# Nanobody changes against a Methylobacterium DnaA N-terminal domain-containing protein

The target is a DnaA N-terminal domain-containing protein from an unclassified Methylobacterium.

Target sequence: MHVDESVSGGGGSGGGNGSTEAAAAWGRVKRRLRAELGEDVFASWFARLELDCVVGGTARLTVPTRFLKSWIESHYLDRVLNTFKAEVEEIGRIEVGVRGTTAPVRPTRSRRHASLTLS

Starting nanobody, numbered sequentially: QVQLVESVGGLVQPGDSLRLSCAASGPGFSRYHMAWFRQVPGKEREFVSHILPEGITLYADSVEGRFTISRDSAKRTVYLQMNTLAPEDTAAYYCAASRVVLVDDSDIDNVDSWGQGTLVTVSS

The two are predicted to dock like this:
Amino acid sequence: MHVDESVSGGGGSGGGNGSTEAAAAWGRVKRRLRAELGEDVFASWFARLELDCVVGGTARLTVPTRFLKSWIESHYLDRVLNTFKAEVEEIGRIEVGVRGTTAPVRPTRSRRHASLTLS
Amino acid sequence: QVQLVESVGGLVQPGDSLRLSCAASGPGFSRYHMAWFRQVPGKEREFVSHILPEGITLYADSVEGRFTISRDSAKRTVYLQMNTLAPEDTAAYYCAASRVVLVDDSDIDNVDSWGQGTLVTVSS
């Protein structure tokens, strides 16, 4: 009887680093999406998309609402995957979740303070 | 920048309907995301409804099923049909326009232009 002693390689070095490296790659992905799709499309659909972690070749992304999740899954999932894979070859899957963020957001020093008074 | 003018609101009874309109002037209406927000004095402005340039709609949970947003590109106007009004709907209603999708209360900073606001009062 044959005994198959495959040495299991720990393939894929610590993709679970969820680290500065993944965050930096995500930054490059977002810049690339912004350049390719334009400012308004990026601000609408990707500016609120955040990287949660990368585990086992899966990048888990999050958005604040189910509407945004559904839209990205329906219209942009393949583009996000391909763009991320170009930066991190080990990425083979994208998952999108909802953060459930409910904290009120106060308009603050975001744009120009004068925009509120110039209306 | 687009300029927005809401219709006059009103005083109505619980259960009544009211339709608001928002006329837009200036270039580019067809590219704008249009929305309604509302504000009770002393509280933060809250998201009510949004309609994408292509007509897909989104509603806050508190108004879904009762309110309907629509747009008419020929008239450059956005409407909010409010049915089954309740005292909790009493607020100043604001039309909003943005080049960016508006999905919840945190998007106040993404609004490019606001209307002047119009008061809707639902008395008991």

All structures are computed, and every statement about binding is a prediction from a modeled interface, not a measurement.

## Round 1: Ser106Phe

With Ser106Phe introduced, the binder's predicted affinity falls sharply. Ser106, in CDR3, has no consistent contact with the target, and the phenylalanine variant cannot be placed reliably, so contacts do not explain the loss. The starting design stays.

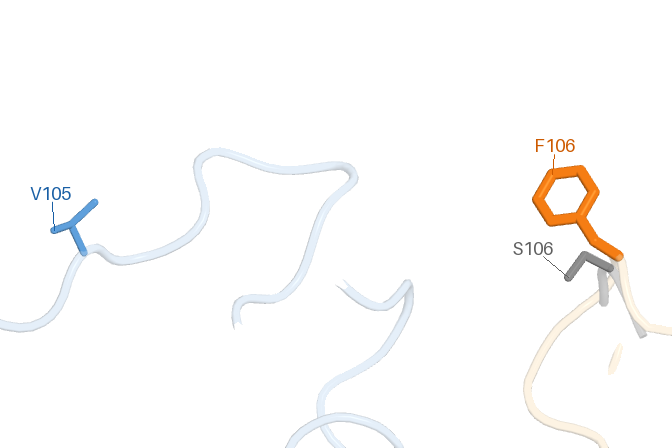
Ser106Phe with target Val105, showing the old side chain in gray, the new one in orange and the target in blue. The close-ups each come from a single predicted structure, whose polar contacts are dashed; the discussion ignores those that don't recur across predictions.

## Round 2: Ile56Val, Tyr59Glu, Arg99Lys

Calculations indicate that Ile56Val, Tyr59Glu and Arg99Lys together favor complex formation. In CDR2, Ile56 rests against target Trp71, while the smaller valine meets both Trp71 and Phe67 in a shifted pose. Binder position 59 makes no lasting contact before or after. In CDR3, Lys99 still touches target Asp40 but lacks arginine's salt bridge.

A better fit against the aromatic pair may outweigh the lost bridge, though no change is tested alone. All three carry forward.

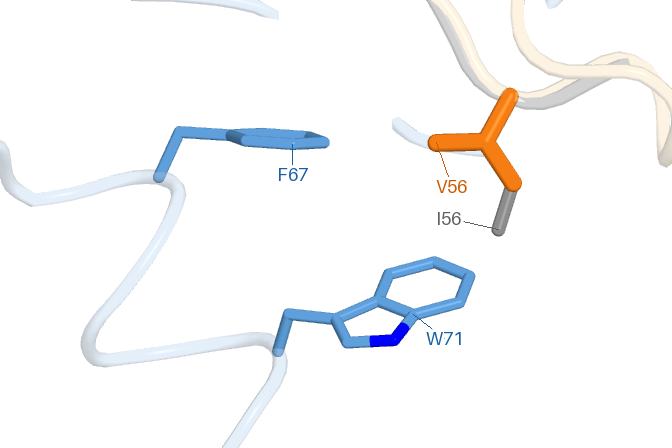
Ile56Val with target Phe67 and Trp71, the old binder overlaid on the new pose.

## Round 3: Leu52Ile, Leu58Asp, Asn110Tyr

With Leu52Ile, Leu58Asp and Asn110Tyr in place, predicted binding is stronger than for the best design so far. In CDR2, Ile52 keeps leucine's contacts with target Phe67 and Trp71 but loses Trp45, and Asp58 lies against target Phe67 as its predecessor does. In CDR3, Tyr110 reaches target Arg48, whereas asparagine has no regular partner.

As the pose adjusts, binder Glu54 meets target Trp71 and binder Asp104 meets target Thr65. The broader footprint may explain the gain, which belongs to the set. All three changes are kept.

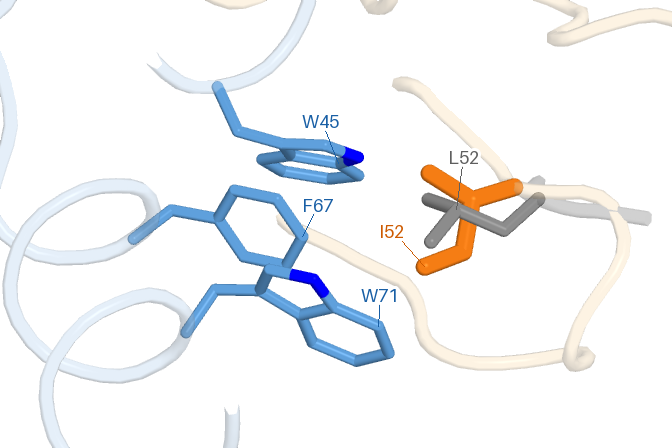
Leu52Ile with target Trp45, Phe67 and Trp71.

## Round 4: Pro53Arg

In the model, Pro53Arg appears to boost binding. Neither residue at this CDR2 position holds a target contact, but the binder settles differently. Its Ile52 gains target Trp45, and its Val103 trades target Phe67 for Arg48. Binder Asp104 loosens from target Thr65, and binder Tyr110 leaves target Arg48.

The effect is probably indirect: removing proline's backbone constraint may let neighboring Ile52 sit better among the aromatic rings. Arg53 joins the best design so far.

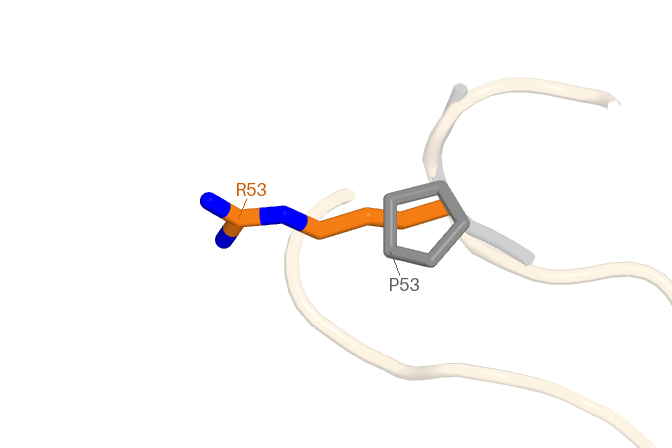
Pro53Arg, with no target residue near enough to draw.

## Round 5: Val56Ile, Val100Thr, Val103Ile

With Val56Ile, Val100Thr and Val103Ile introduced, computed affinity drops steeply. The pose moves, though Ile56 retains target Phe67 and Trp71. In CDR3, Thr100 keeps target Ala43 but loses Ser44, and Ile103 keeps target Arg48 and Leu68 but loses Thr65.

Added polarity at 100 or added bulk at 56 and 103 may disturb a close fit. The changes are dropped.

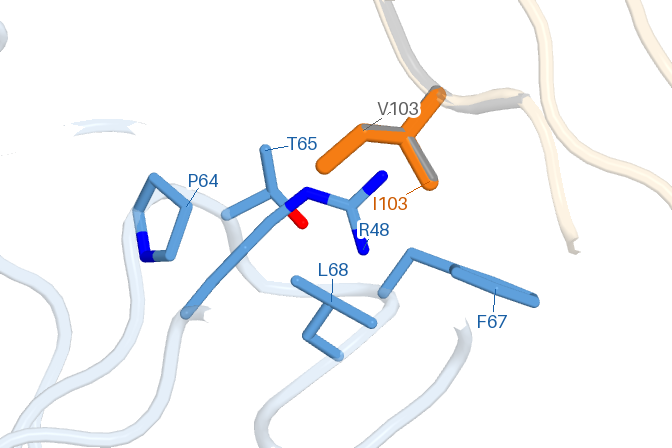
Val103Ile with target Arg48, Pro64, Thr65, Phe67 and Leu68, the old binder overlaid on the new pose.

## Round 6: Ile52Met, Asp58Trp, Asp104Asn

Calculations indicate that Ile52Met, Asp58Trp and Asp104Asn disfavor complex formation. Met52 holds target Trp45 and Trp71 but gives up Phe67, which binder position 58 still touches as tryptophan. In CDR3, Asn104 settles against target Thr65, which aspartate only grazes.

Elsewhere, binder His50 and Glu54 lose target Phe67 and Trp71, respectively. Flexible methionine and bulky tryptophan may unseat CDR2 from the aromatic patch. None of the three is kept.

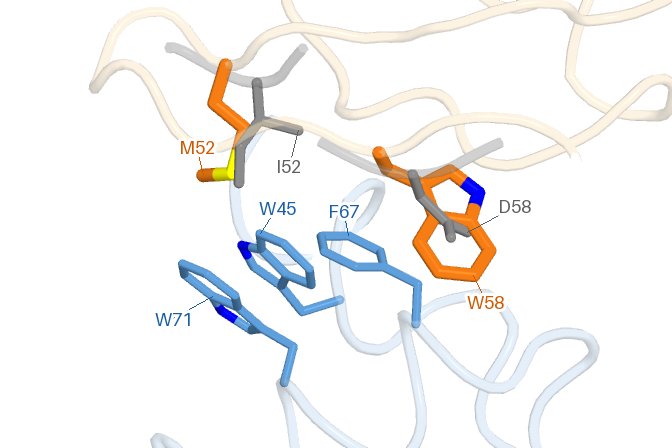
Ile52Met and Asp58Trp with target Trp45, Phe67 and Trp71.

## Round 7: Ile52Val, Val100Ala, Asp104Pro

With Ile52Val, Val100Ala and Asp104Pro in place, predicted binding is far weaker than for the best design so far, and no dependable complex emerges. Two changes trim packing side chains: Ile52 against target Trp45, Phe67 and Trp71, and Val100 against target Ala43 and Ser44. Proline also restricts the CDR3 backbone. Any of these could contribute, and the set is discarded.

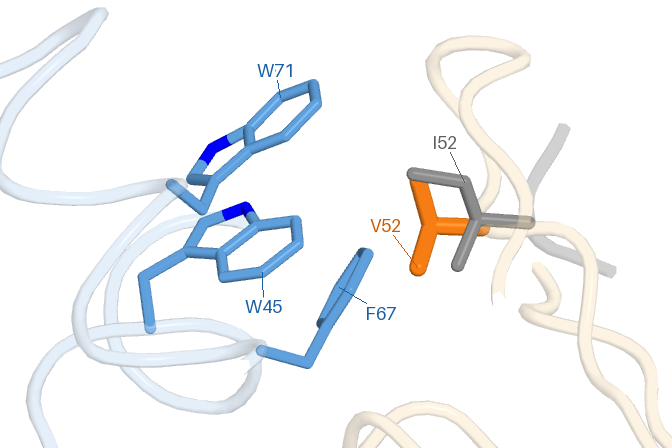
Ile52Val with target Trp45, Phe67 and Trp71.

## Round 8: Val56His, Asp58Ser, Val100Ile

In the model, Val56His, Asp58Ser and Val100Ile appear to compromise binding severely. The variant's placement is too uncertain to give new contacts. Histidine may be too large or polar for valine's spot on target Phe67 and Trp71, serine removes a charge beside that same Phe67, and isoleucine may crowd target Ala43 and Ser44. The best design so far stands.

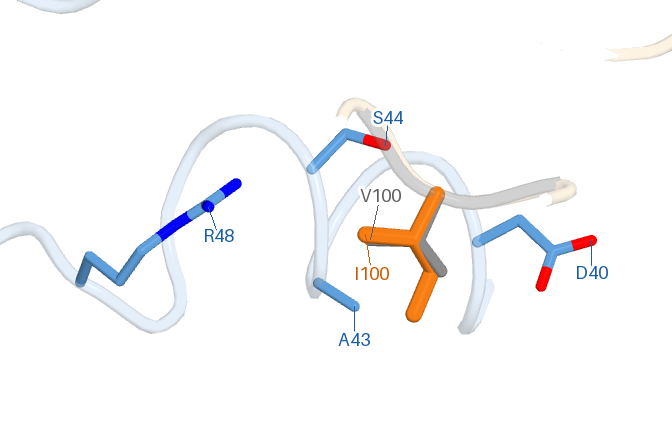
Val100Ile with target Asp40, Ala43, Ser44 and Arg48, the variant overlaid on the earlier pose.

## Round 9: Ile52Val

With Ile52Val introduced alone, predicted affinity falls sharply. Valine, one carbon shorter, touches target Trp45 and Phe67 but no longer Trp71. The binder repositions: its Val100 leaves target Ala43 and Ser44, and its Val101 loses the backbone hydrogen bond to that serine.

Binder Arg31 gains a salt bridge to target Asp40, and binder His33 a hydrogen bond to target Ser44, apparently without compensating. Isoleucine's reach seems to help keep CDR3 seated too, and Ile52 stays.

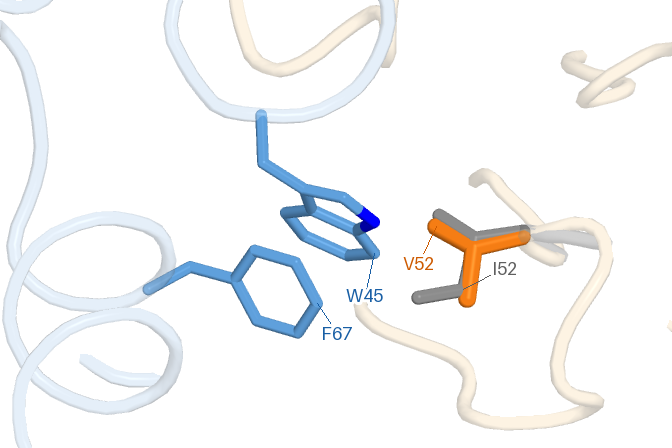
Ile52Val with target Trp45 and Phe67, the old binder overlaid on the new pose.

## Round 10: Val56Leu, Val103Ile, Asp107Asn

Calculations indicate that Val56Leu, Val103Ile and Asp107Asn strongly disfavor complex formation. Leu56 keeps valine's aromatic partners, but CDR3 rearranges around target Arg48. Neutral Asn107 offers it a hydrogen bond in place of a salt bridge, position 103 stops touching it, and binder Val101 loses its backbone bond to it.

Binder Asp104 and Ser106 pick up the arginine through a salt bridge and a hydrogen bond, respectively. The original arrangement may suit it better, although Asp107Asn is not tested alone. The changes are dropped.

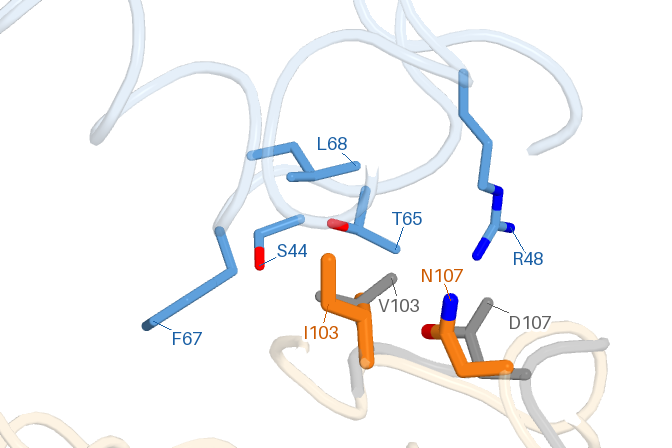
Val103Ile and Asp107Asn with target Ser44, Arg48, Thr65, Phe67 and Leu68.

## Round 11: Ile52Val, Val101Phe, Val103Glu

With Ile52Val, Val101Phe and Val103Glu in place, binding is expected to be much weaker than for the best design so far. No trustworthy pose results. Phenylalanine may overfill valine's space at target Ser44 and Trp45, and glutamate brings charge near target Leu68. However, Ile52Val is already costly alone, so their share is unknown. None carries forward.

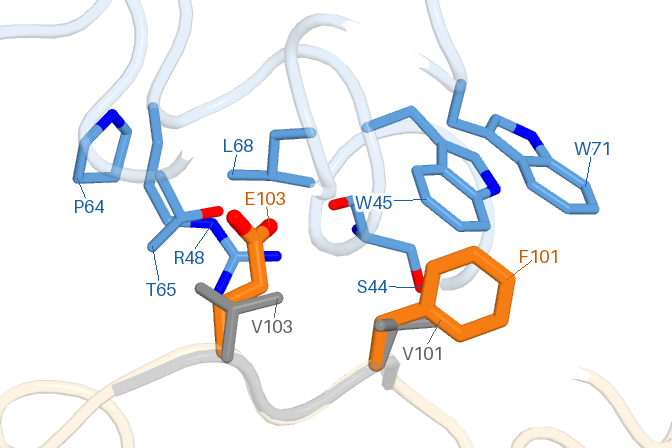
Val101Phe and Val103Glu with target Ser44, Trp45, Arg48, Pro64, Thr65, Leu68 and Trp71, the variant overlaid on the earlier pose.

## Round 12: Thr57Phe, Asp58Leu, Val100Leu

In the model, Thr57Phe, Asp58Leu and Val100Leu appear to compromise binding heavily, leaving the pose unresolved. Beforehand, Thr57 only brushes target Phe67, Asp58 rests on it, and Val100 lies against target Ala43 and Ser44. Earlier designs accommodate Leu58, so bulk at 57 or 100 is a plausible but unproven cause. The set is not kept.

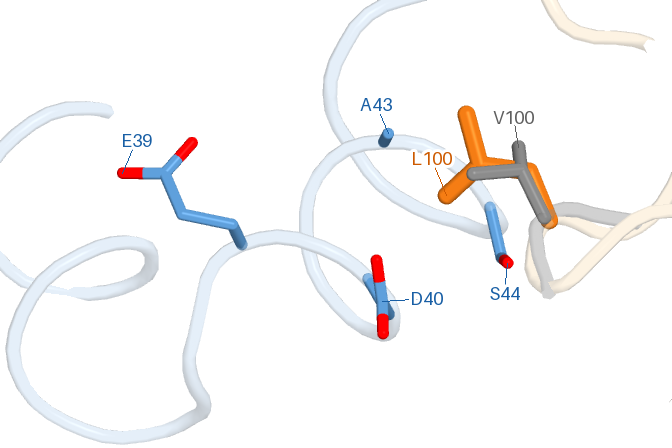
Val100Leu with target Glu39, Asp40, Ala43 and Ser44, the variant overlaid on the earlier pose.

## Round 13: Glu54Met

With Glu54Met introduced, computed affinity drops greatly. Glutamate lies against target Trp71, whereas methionine, despite being more hydrophobic, finds no stable partner. As in round 9, binder Arg31 and His33 engage the target while Val100 loses its packing and Val101 its hydrogen bond to target Ser44. Glutamate may help orient CDR2, and it is retained.

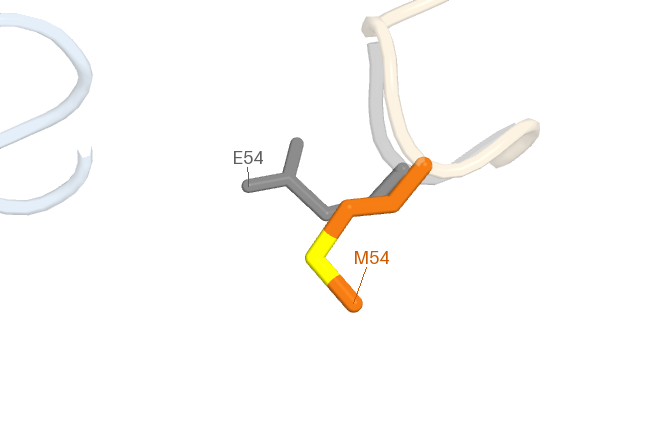
Glu54Met, the old binder overlaid on the new pose, with no target residue near enough to draw.

## Round 14: Asp58Glu

Calculations indicate that Asp58Glu strongly disfavors complex formation. The charge and the contact with target Phe67 persist, but the pose changes. Target Ser44 loses binder Val100 and the backbone bond from Val101, pairing with binder His33 instead. Target Arg48 exchanges binder Val103 for Val100. One extra methylene may push the interface out of register, and Asp58 stays.

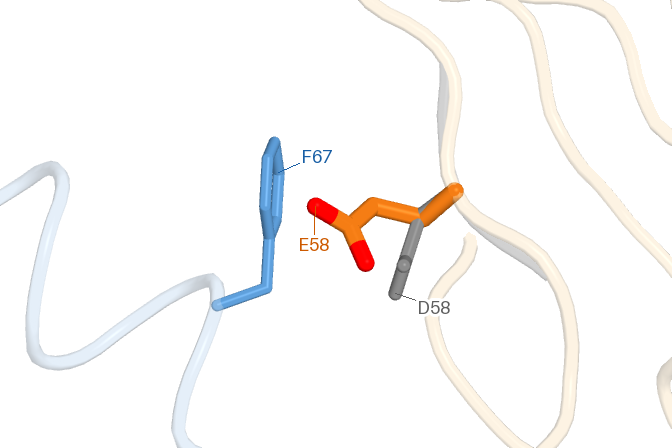
Asp58Glu with target Phe67, the old binder overlaid on the new pose.

## Round 15: Val101Thr

With Val101Thr in place, predicted binding is far weaker than for the best design so far. The pose moves, yet threonine keeps the backbone hydrogen bonds to target Ser44 and Arg48 and the packing against Ser44 and Trp45. Contacts alone therefore do not explain the loss. Burying a hydroxyl in place of a methyl beside tryptophan may carry a desolvation cost. Val101 is retained.

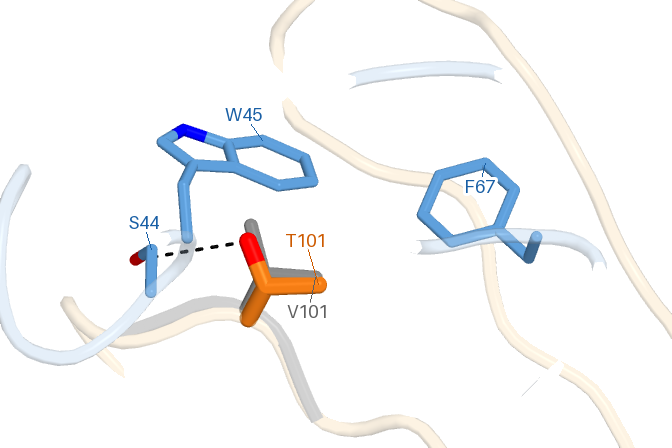
Val101Thr with target Ser44, Trp45 and Phe67.

## The resulting design

The best design overall comes from round 4 and carries Leu52Ile, Pro53Arg, Ile56Val, Leu58Asp, Tyr59Glu, Arg99Lys and Asn110Tyr. It is predicted to bind far better than the start, with a confidently modeled interface.

Final sequence: QVQLVESVGGLVQPGDSLRLSCAASGPGFSRYHMAWFRQVPGKEREFVSHIIREGVTDEADSVEGRFTISRDSAKRTVYLQMNTLAPEDTAAYYCAASKVVLVDDSDIDYVDSWGQGTLVTVSS

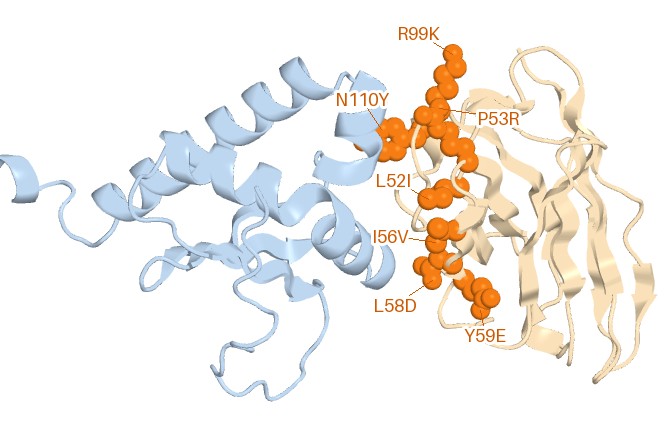
The final complex, with the target in pale blue, the binder in pale orange and side chains differing from the start as orange spheres.

## What this target wants

The predictions favor a CDR2 fitted closely to target Trp45, Phe67 and Trp71. Binder Ile52 spans all three rings and Val56 covers the latter two. Binder His50 and a short Asp58 adjoin the phenylalanine, and Glu54 meets target Trp71. Arginine is preferred over proline at binder position 53.

In CDR3, they favor compact, nonpolar valines: Val100 on target Ala43 and Ser44, Val101 on target Ser44 and Trp45, and Val103 on target Arg48, Thr65 and Leu68. The polar anchors are Val101's backbone bonds to target Ser44 and Arg48, and binder Asp107's salt bridge to that arginine.

Single changes argue against shortening binder Ile52, lengthening Asp58, placing methionine at 54 or adding a hydroxyl at 101. Combined changes suggest, less certainly, avoiding more bulk at 56, replacement of the valines at 100 and 103, and loss of the charge at 107.